# Designing a minibinder for a ribosomal subunit interface protein

An exposed strand edge poses a mixed chemical problem: its backbone offers hydrogen bonds, while the surrounding side chains call for partners of suitable shape and charge. On this target, the ribosomal subunit interface protein from the Parcubacteria group, such an edge lay beside a helix and loops bearing both nonpolar and basic residues. All structures and binding effects described here were computed rather than measured, so however plausible, they remain predictions.

Target sequence: MRVVIKGKNTLLTPPIKKYIEQKLIRPTEKLLGGRAQEDVLLELELARTTRHHRKGQVWFAEANLKLGKHLIRAEHEGEGPHEVIDLVENELTREIKSFKERSKTKEIRGARKLKRMLKRV

Starting binder, 75 residues: MKIEYEYQGLILSSPKNGLYLYPEPDEEDPEKTVYKVYNEKTDKYYETKSKKKADKVFKKLAKKSNAPLEKQPIN

This is the structural model for those sequences.
Amino acid sequence: MRVVIKGKNTLLTPPIKKYIEQKLIRPTEKLLGGRAQEDVLLELELARTTRHHRKGQVWFAEANLKLGKHLIRAEHEGEGPHEVIDLVENELTREIKSFKERSKTKEIRGARKLKRMLKRV
Amino acid sequence: MKIEYEYQGLILSSPKNGLYLYPEPDEEDPEKTVYKVYNEKTDKYYETKSKKKADKVFKKLAKKSNAPLEKQPIN
């Protein structure tokens, strides 16, 4: 798995790098397991933004996980760097699991659509 | 596994000394800019609203070769 992490309008300090590795990189690698290791790219961005003109800090995080031909994307805004990393982790994990379920469904003959047993709001 | 880090918006850097000069939005007024000189060896910041002062501080610290930051910035 190849990983590229970009900092925008902020510096990726050593504590933040460690948090990204523990929350986004290692969990993603574990969820993927031995699948297509050479054909996996995880692109991450952590940024400060001024788009909302609010008091306090506005943070943005994005993950783009390329699995051969497939792309899984997650992005969130929040009030701090740890918050936005946590939000992206939650969405990225859910999307990876959904992708794995769709791959399993393709192995079922004649049935491509699979109704999700767990519904979200 | 290969991990690469990229920093967008750096004004000046001295990776050998662990020094970085970059802009950030001000915490109280996001339309204003604060300039930070970060020392990753000490995990300390010097910050100012004056780009000229930040540049001067950065260059002074880079010339000292690995000297840690002693003075705290405004804030």

## The paired strand and neighboring sheet

The first variant, Q to V at position 8, left predicted binding about the same and was not kept. In the loop after the binder's first strand, Q8 had rested against target K6 and K8 and made a backbone hydrogen bond with target G7. Valine kept only that bond, suggesting that the side-chain contacts added little. Binder K36 also came near the like-charged target R48.

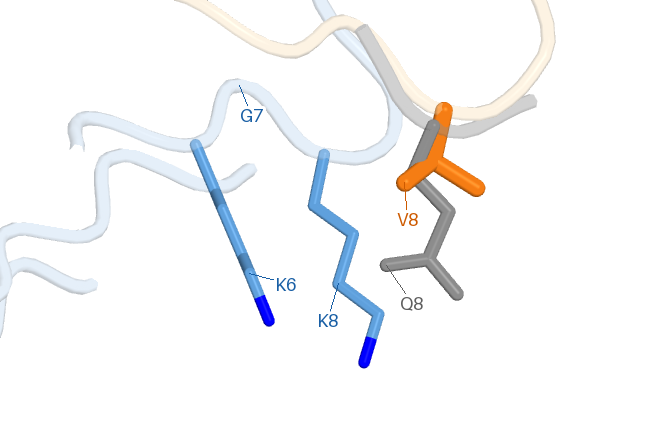
Q to V at position 8 beside target K6, G7 and K8, with the old side chain gray, the new one orange and target residues blue. Each close-up shows one of several predicted models, with close polar atoms joined by dashes; the discussion ignores those that don't recur across predictions.

Y to I at position 5 had a negative predicted effect. This first-strand tyrosine had lain against target I5, L12 and K17, and the variant could not be placed reliably. The smaller, branched isoleucine may have failed to span the gap between the target's strand and helix.

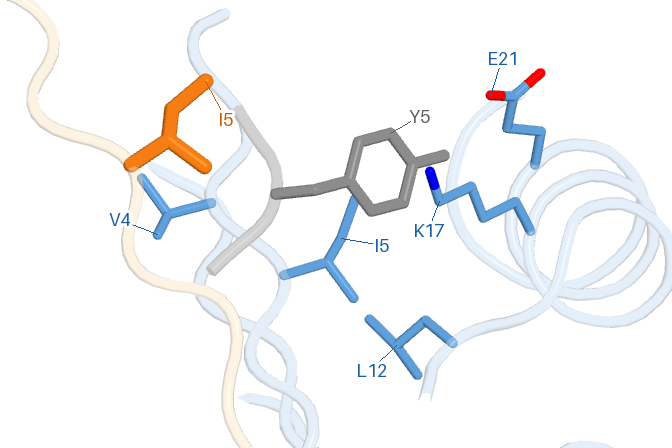
Y to I at position 5, overlaid on the earlier pose, with target V4, I5, L12, K17 and E21.

The calculation disfavored Y to L at position 20. On the binder's third strand, Y20 had touched target L11. No dependable arrangement emerged with leucine, so nonpolar character alone was perhaps no substitute for the flat ring.

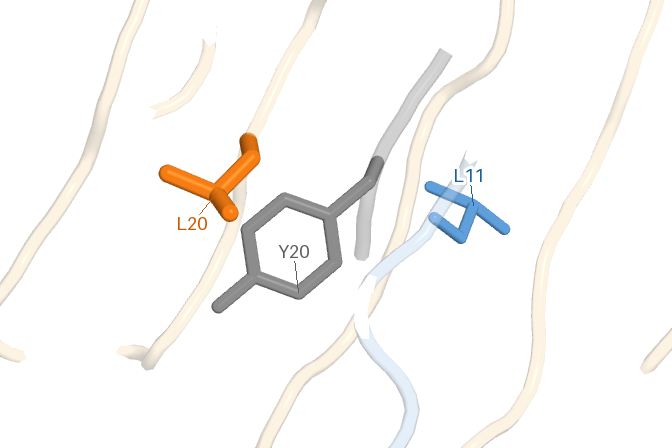
Y to L at position 20, beside target L11.

Combining M to Y at position 1 with P to Q at position 25 gave a poorer predicted binder. The binder's terminal methionine had nestled among target M1, V3, I25 and E29. Its third-strand P25 had touched target R48 and T50, with a backbone hydrogen bond to R48. The new pose was uncertain, and neither replacement could be blamed individually.

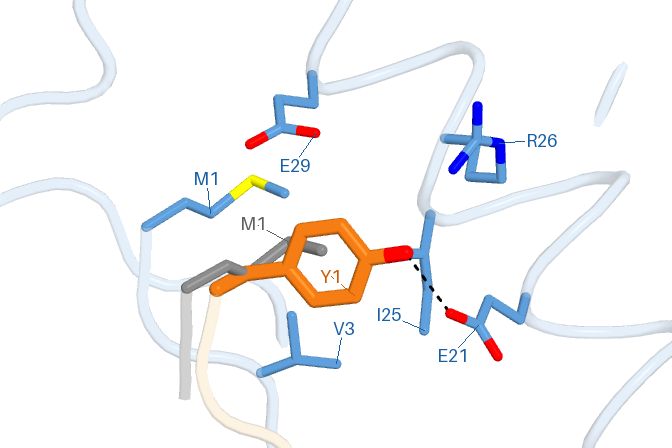
M to Y at position 1, with target M1, V3, I25 and E29.

With Y to H at position 5, the design was less likely to bind, by the model. Its placement was unresolved, but the smaller, more polar histidine plausibly covered target I5, L12 and K17 less well than tyrosine. The starting sequence remained the best design so far.

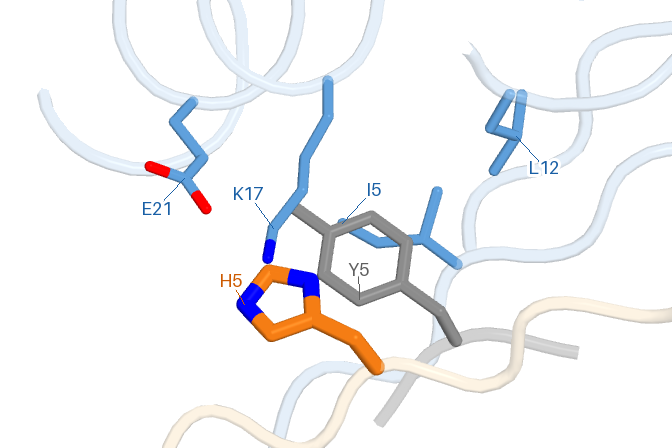
Y to H at position 5, with target I5, L12, K17 and E21.

## Around target R48 and the L11 loop

E to D at position 27 had a positive predicted effect and was carried forward. This binder loop residue exchanged a hydrogen bond to target Q57 for a salt bridge with target R48. Aspartate is one methylene shorter, which apparently placed the same charge more usefully, even though binder K36 also came close to that arginine.

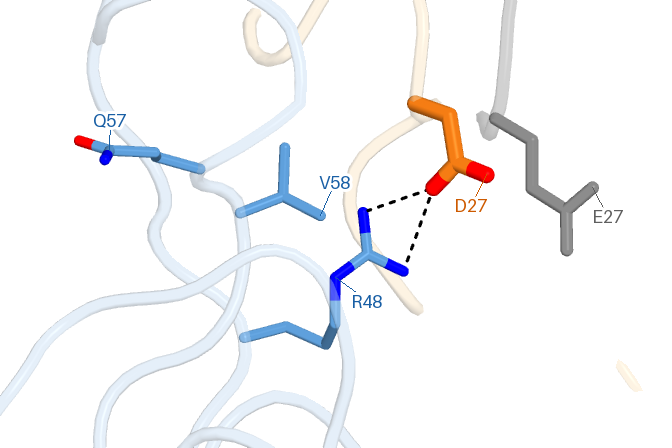
E to D at position 27, with target R48, Q57 and V58.

Y to N at position 38 produced a far poorer predicted binder. From the binder's fourth strand, tyrosine had covered target L11, T13 and P14. The variant had no trustworthy pose; a small polar amide probably could not replace a ring lying against leucine and proline.

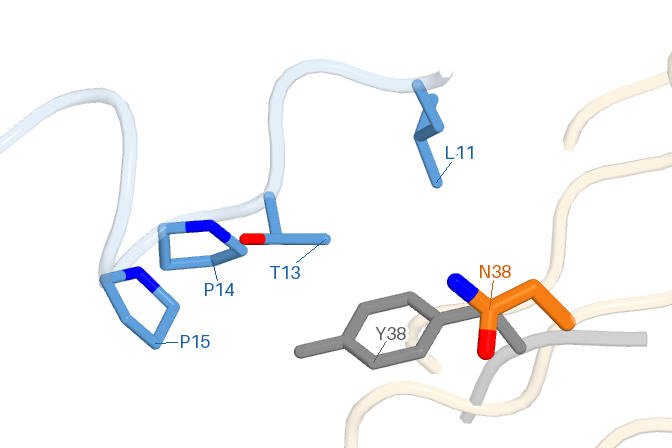
Y to N at position 38, with target L11, T13, P14 and P15.

E to H at position 24 was strongly disfavored by the calculation. The third-strand glutamate had lain against target T10 and R48, hydrogen bonding to the former and forming a salt bridge with the latter. The new geometry was uncertain, but a mostly neutral histidine would be expected to forfeit that charge pairing.

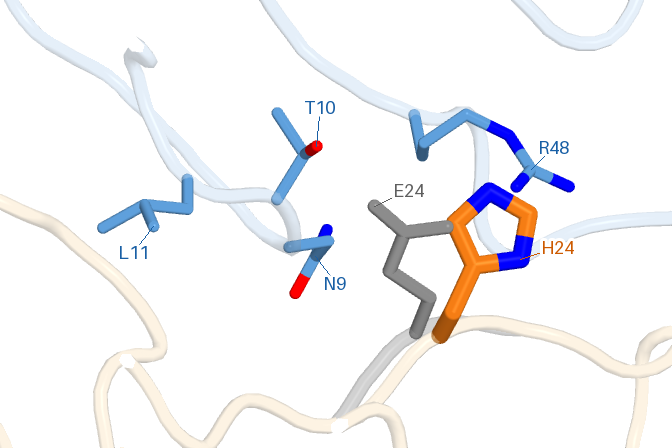
E to H at position 24, overlaid on the earlier pose, with target N9, T10, L11 and R48.

For Y to T at position 7, the predicted effect was negative. In the best design so far, this first-strand tyrosine had leaned on target L11. Threonine generally suits strands, yet the model found no convincing placement, and the contacts left the reason open.

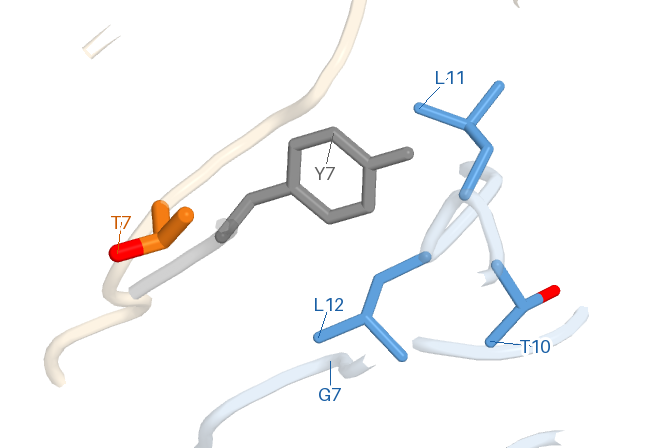
Y to T at position 7, with target G7, T10, L11 and L12.

## The first strand's side chains and the binder loop

Y to W at position 5, together with P to G at position 30, gave a better predicted binder, and both were kept. Binder Y5 had by then been touching target I5 and K17 and hydrogen bonding to E21. Tryptophan lost that bond but contacted all three, plus target L12 and I20. In the binder loop, proline had rested on target T50 and R51, whereas glycine only grazed T50 and H52; binder P25 also lost contact with target N9. Broader ring coverage or a more flexible loop could have helped, but neither replacement was tested alone.

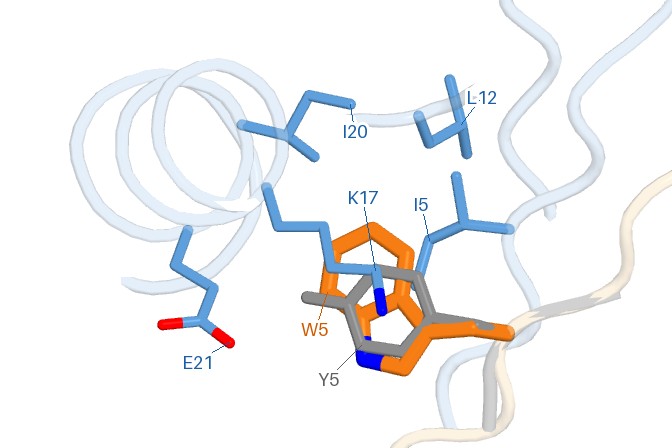
Y to W at position 5, with target I5, L12, K17, I20 and E21.

The calculation favored Y to M at position 7, which joined the best design so far. In the preceding design, tyrosine had contacted target L11 and L12, with hydrogen bonds to target K17 and the L12 backbone. Methionine kept the leucine contacts without those bonds, while binder G30 gained a backbone hydrogen bond with target R51. A flexible side chain may have let the binder settle more comfortably.

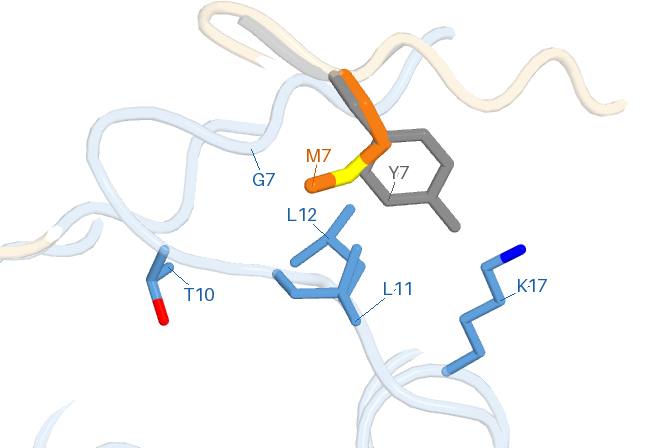
Y to M at position 7, with target L11, L12 and K17.

Pairing W to D at position 5 with E to Q at position 28 made binding much less likely, by the model. Tryptophan had covered target I5, L12, K17, I20 and E21, whereas binder loop residue E28 had merely brushed target K55. No reliable complex emerged. Putting a small charged group on a largely nonpolar patch seemed the likelier cause, though the two effects were not separated.

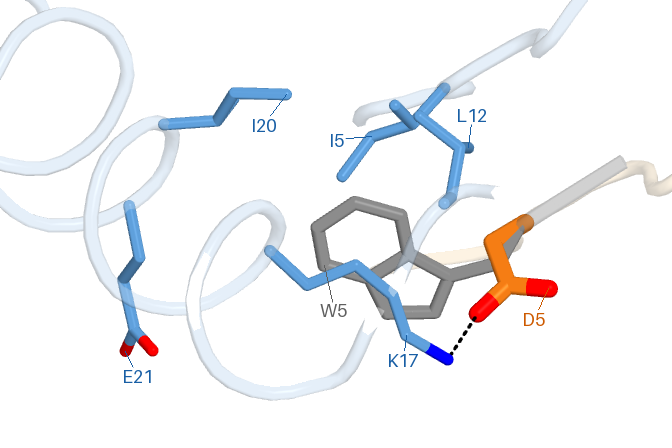
W to D at position 5, with target I5, L12, K17, I20 and E21.

M to S at position 7 made the design more likely to bind, by the model, and was retained. Serine still touched target L11 and traded packing against target L12 for a hydrogen bond to its backbone. That bond may have outweighed the loss of contacts from binder W5 to target L12 and from binder E6 to target K6. A hydroxyl alone was no explanation, since tyrosine had made such a bond too, and threonine had been disfavored in an earlier design.

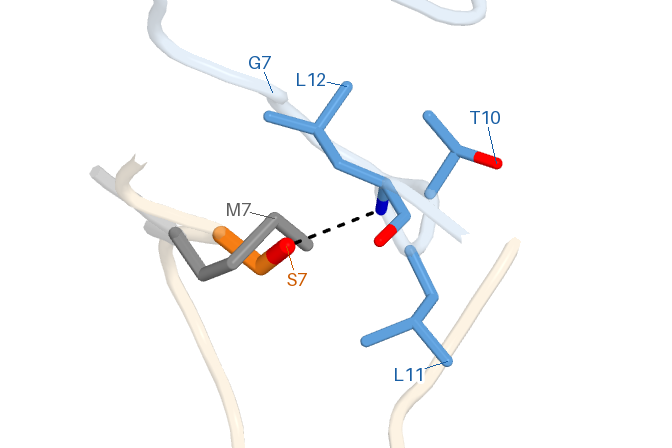
M to S at position 7, with target G7, T10, L11 and L12.

## The sheet facing target T10 to P14

Y to W at position 22 had a large negative predicted effect. On the binder's third strand, either ring contacted target T10 and L11. Elsewhere, binder S7 shifted its packing from target L11 to L12, and binder W5 and L10 gained contacts with target L12 and L11, respectively. However, backbone hydrogen bonds from binder Q8 to target G7 and binder D27 to target G56 disappeared. The bulkier ring may have disturbed the backbone alignment.

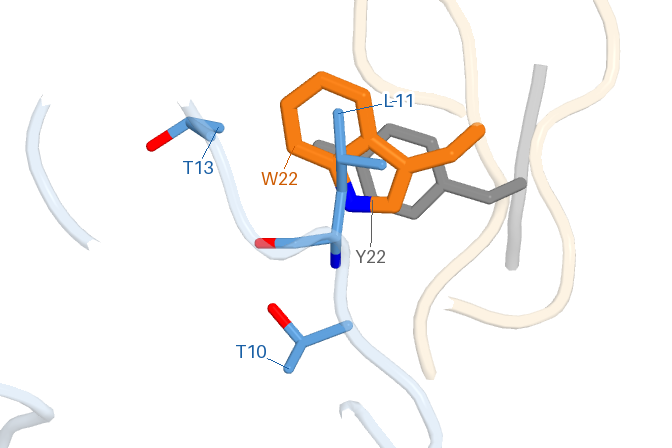
Y to W at position 22, with target T10, L11 and T13.

The variant carrying D to W at position 27 and Y to W at position 38 was a much poorer predicted binder. Binder D27 had held a salt bridge with target R48, a backbone bond with G56 and contact with Q57; tryptophan there found no lasting partner. Binder W38 touched target P14 and P15, leaving L11 and T13. The binder shifted, gaining some first-strand contacts but losing the hydrogen bonds from its S7 to target L12 and its Q8 to target G7. Either replacement could have contributed.

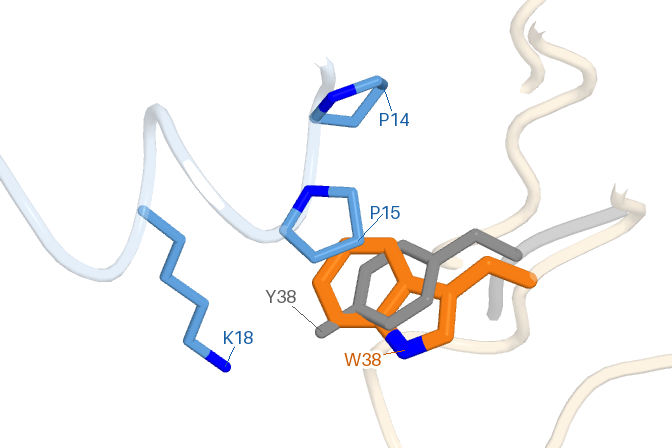
Y to W at position 38, with the old binder overlaid on the new pose beside target P14, P15 and K18.

The calculation strongly disfavored E to L at position 24. The variant could not be positioned with confidence, and leucine's side chain could supply neither glutamate's hydrogen bond to target T10 nor its salt bridge with target R48. Together with the histidine result, this suggested that the carboxylate mattered.

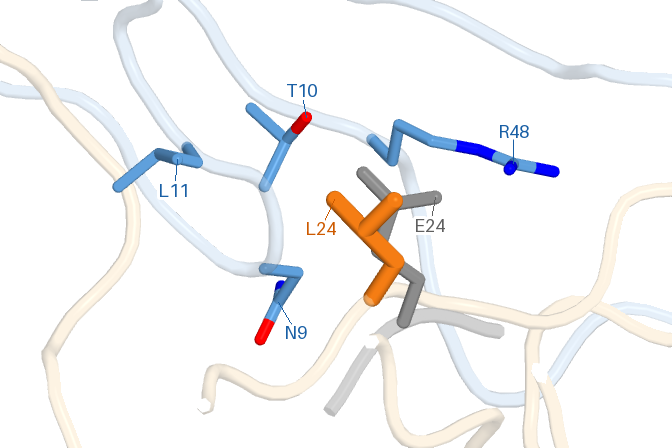
E to L at position 24, overlaid on the earlier pose, with target N9, T10, L11 and R48.

## The whole interface

The best design overall differed from the start by W5, S7, D27 and G30. It was a far better predicted binder, with a confidently modelled interface.

Final sequence: MKIEWESQGLILSSPKNGLYLYPEPDDEDGEKTVYKVYNEKTDKYYETKSKKKADKVFKKLAKKSNAPLEKQPIN

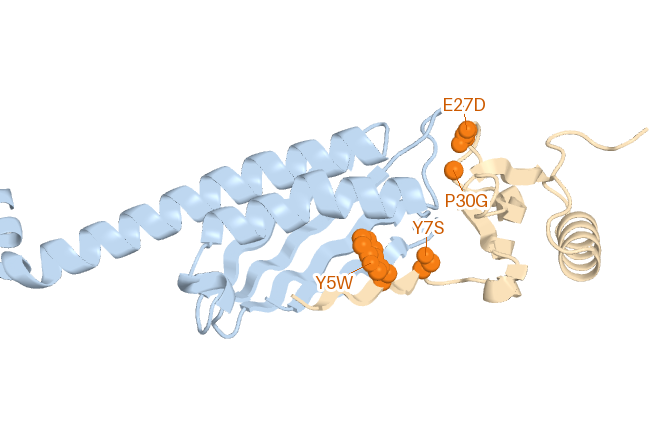
The final complex, with the target pale blue, the binder pale orange and side chains that differ from the start as orange spheres.

The predictions favored a binder whose first strand paired with the target backbone from M1 to G7. Binder position 5 suited a large aromatic side chain facing target I5 and the helix, although tryptophan arrived only alongside G30. Position 7 did best with serine, within hydrogen-bonding reach of the target L12 backbone. Binder tyrosines 20, 22 and 38 surrounded target L11, while binder E24 and D27 both paired with target R48.

The predictions argued against smaller or charged residues at binder position 5, threonine at 7, giving up the rings at 20 or 38, enlarging the ring at 22, and removing the carboxylate at 24.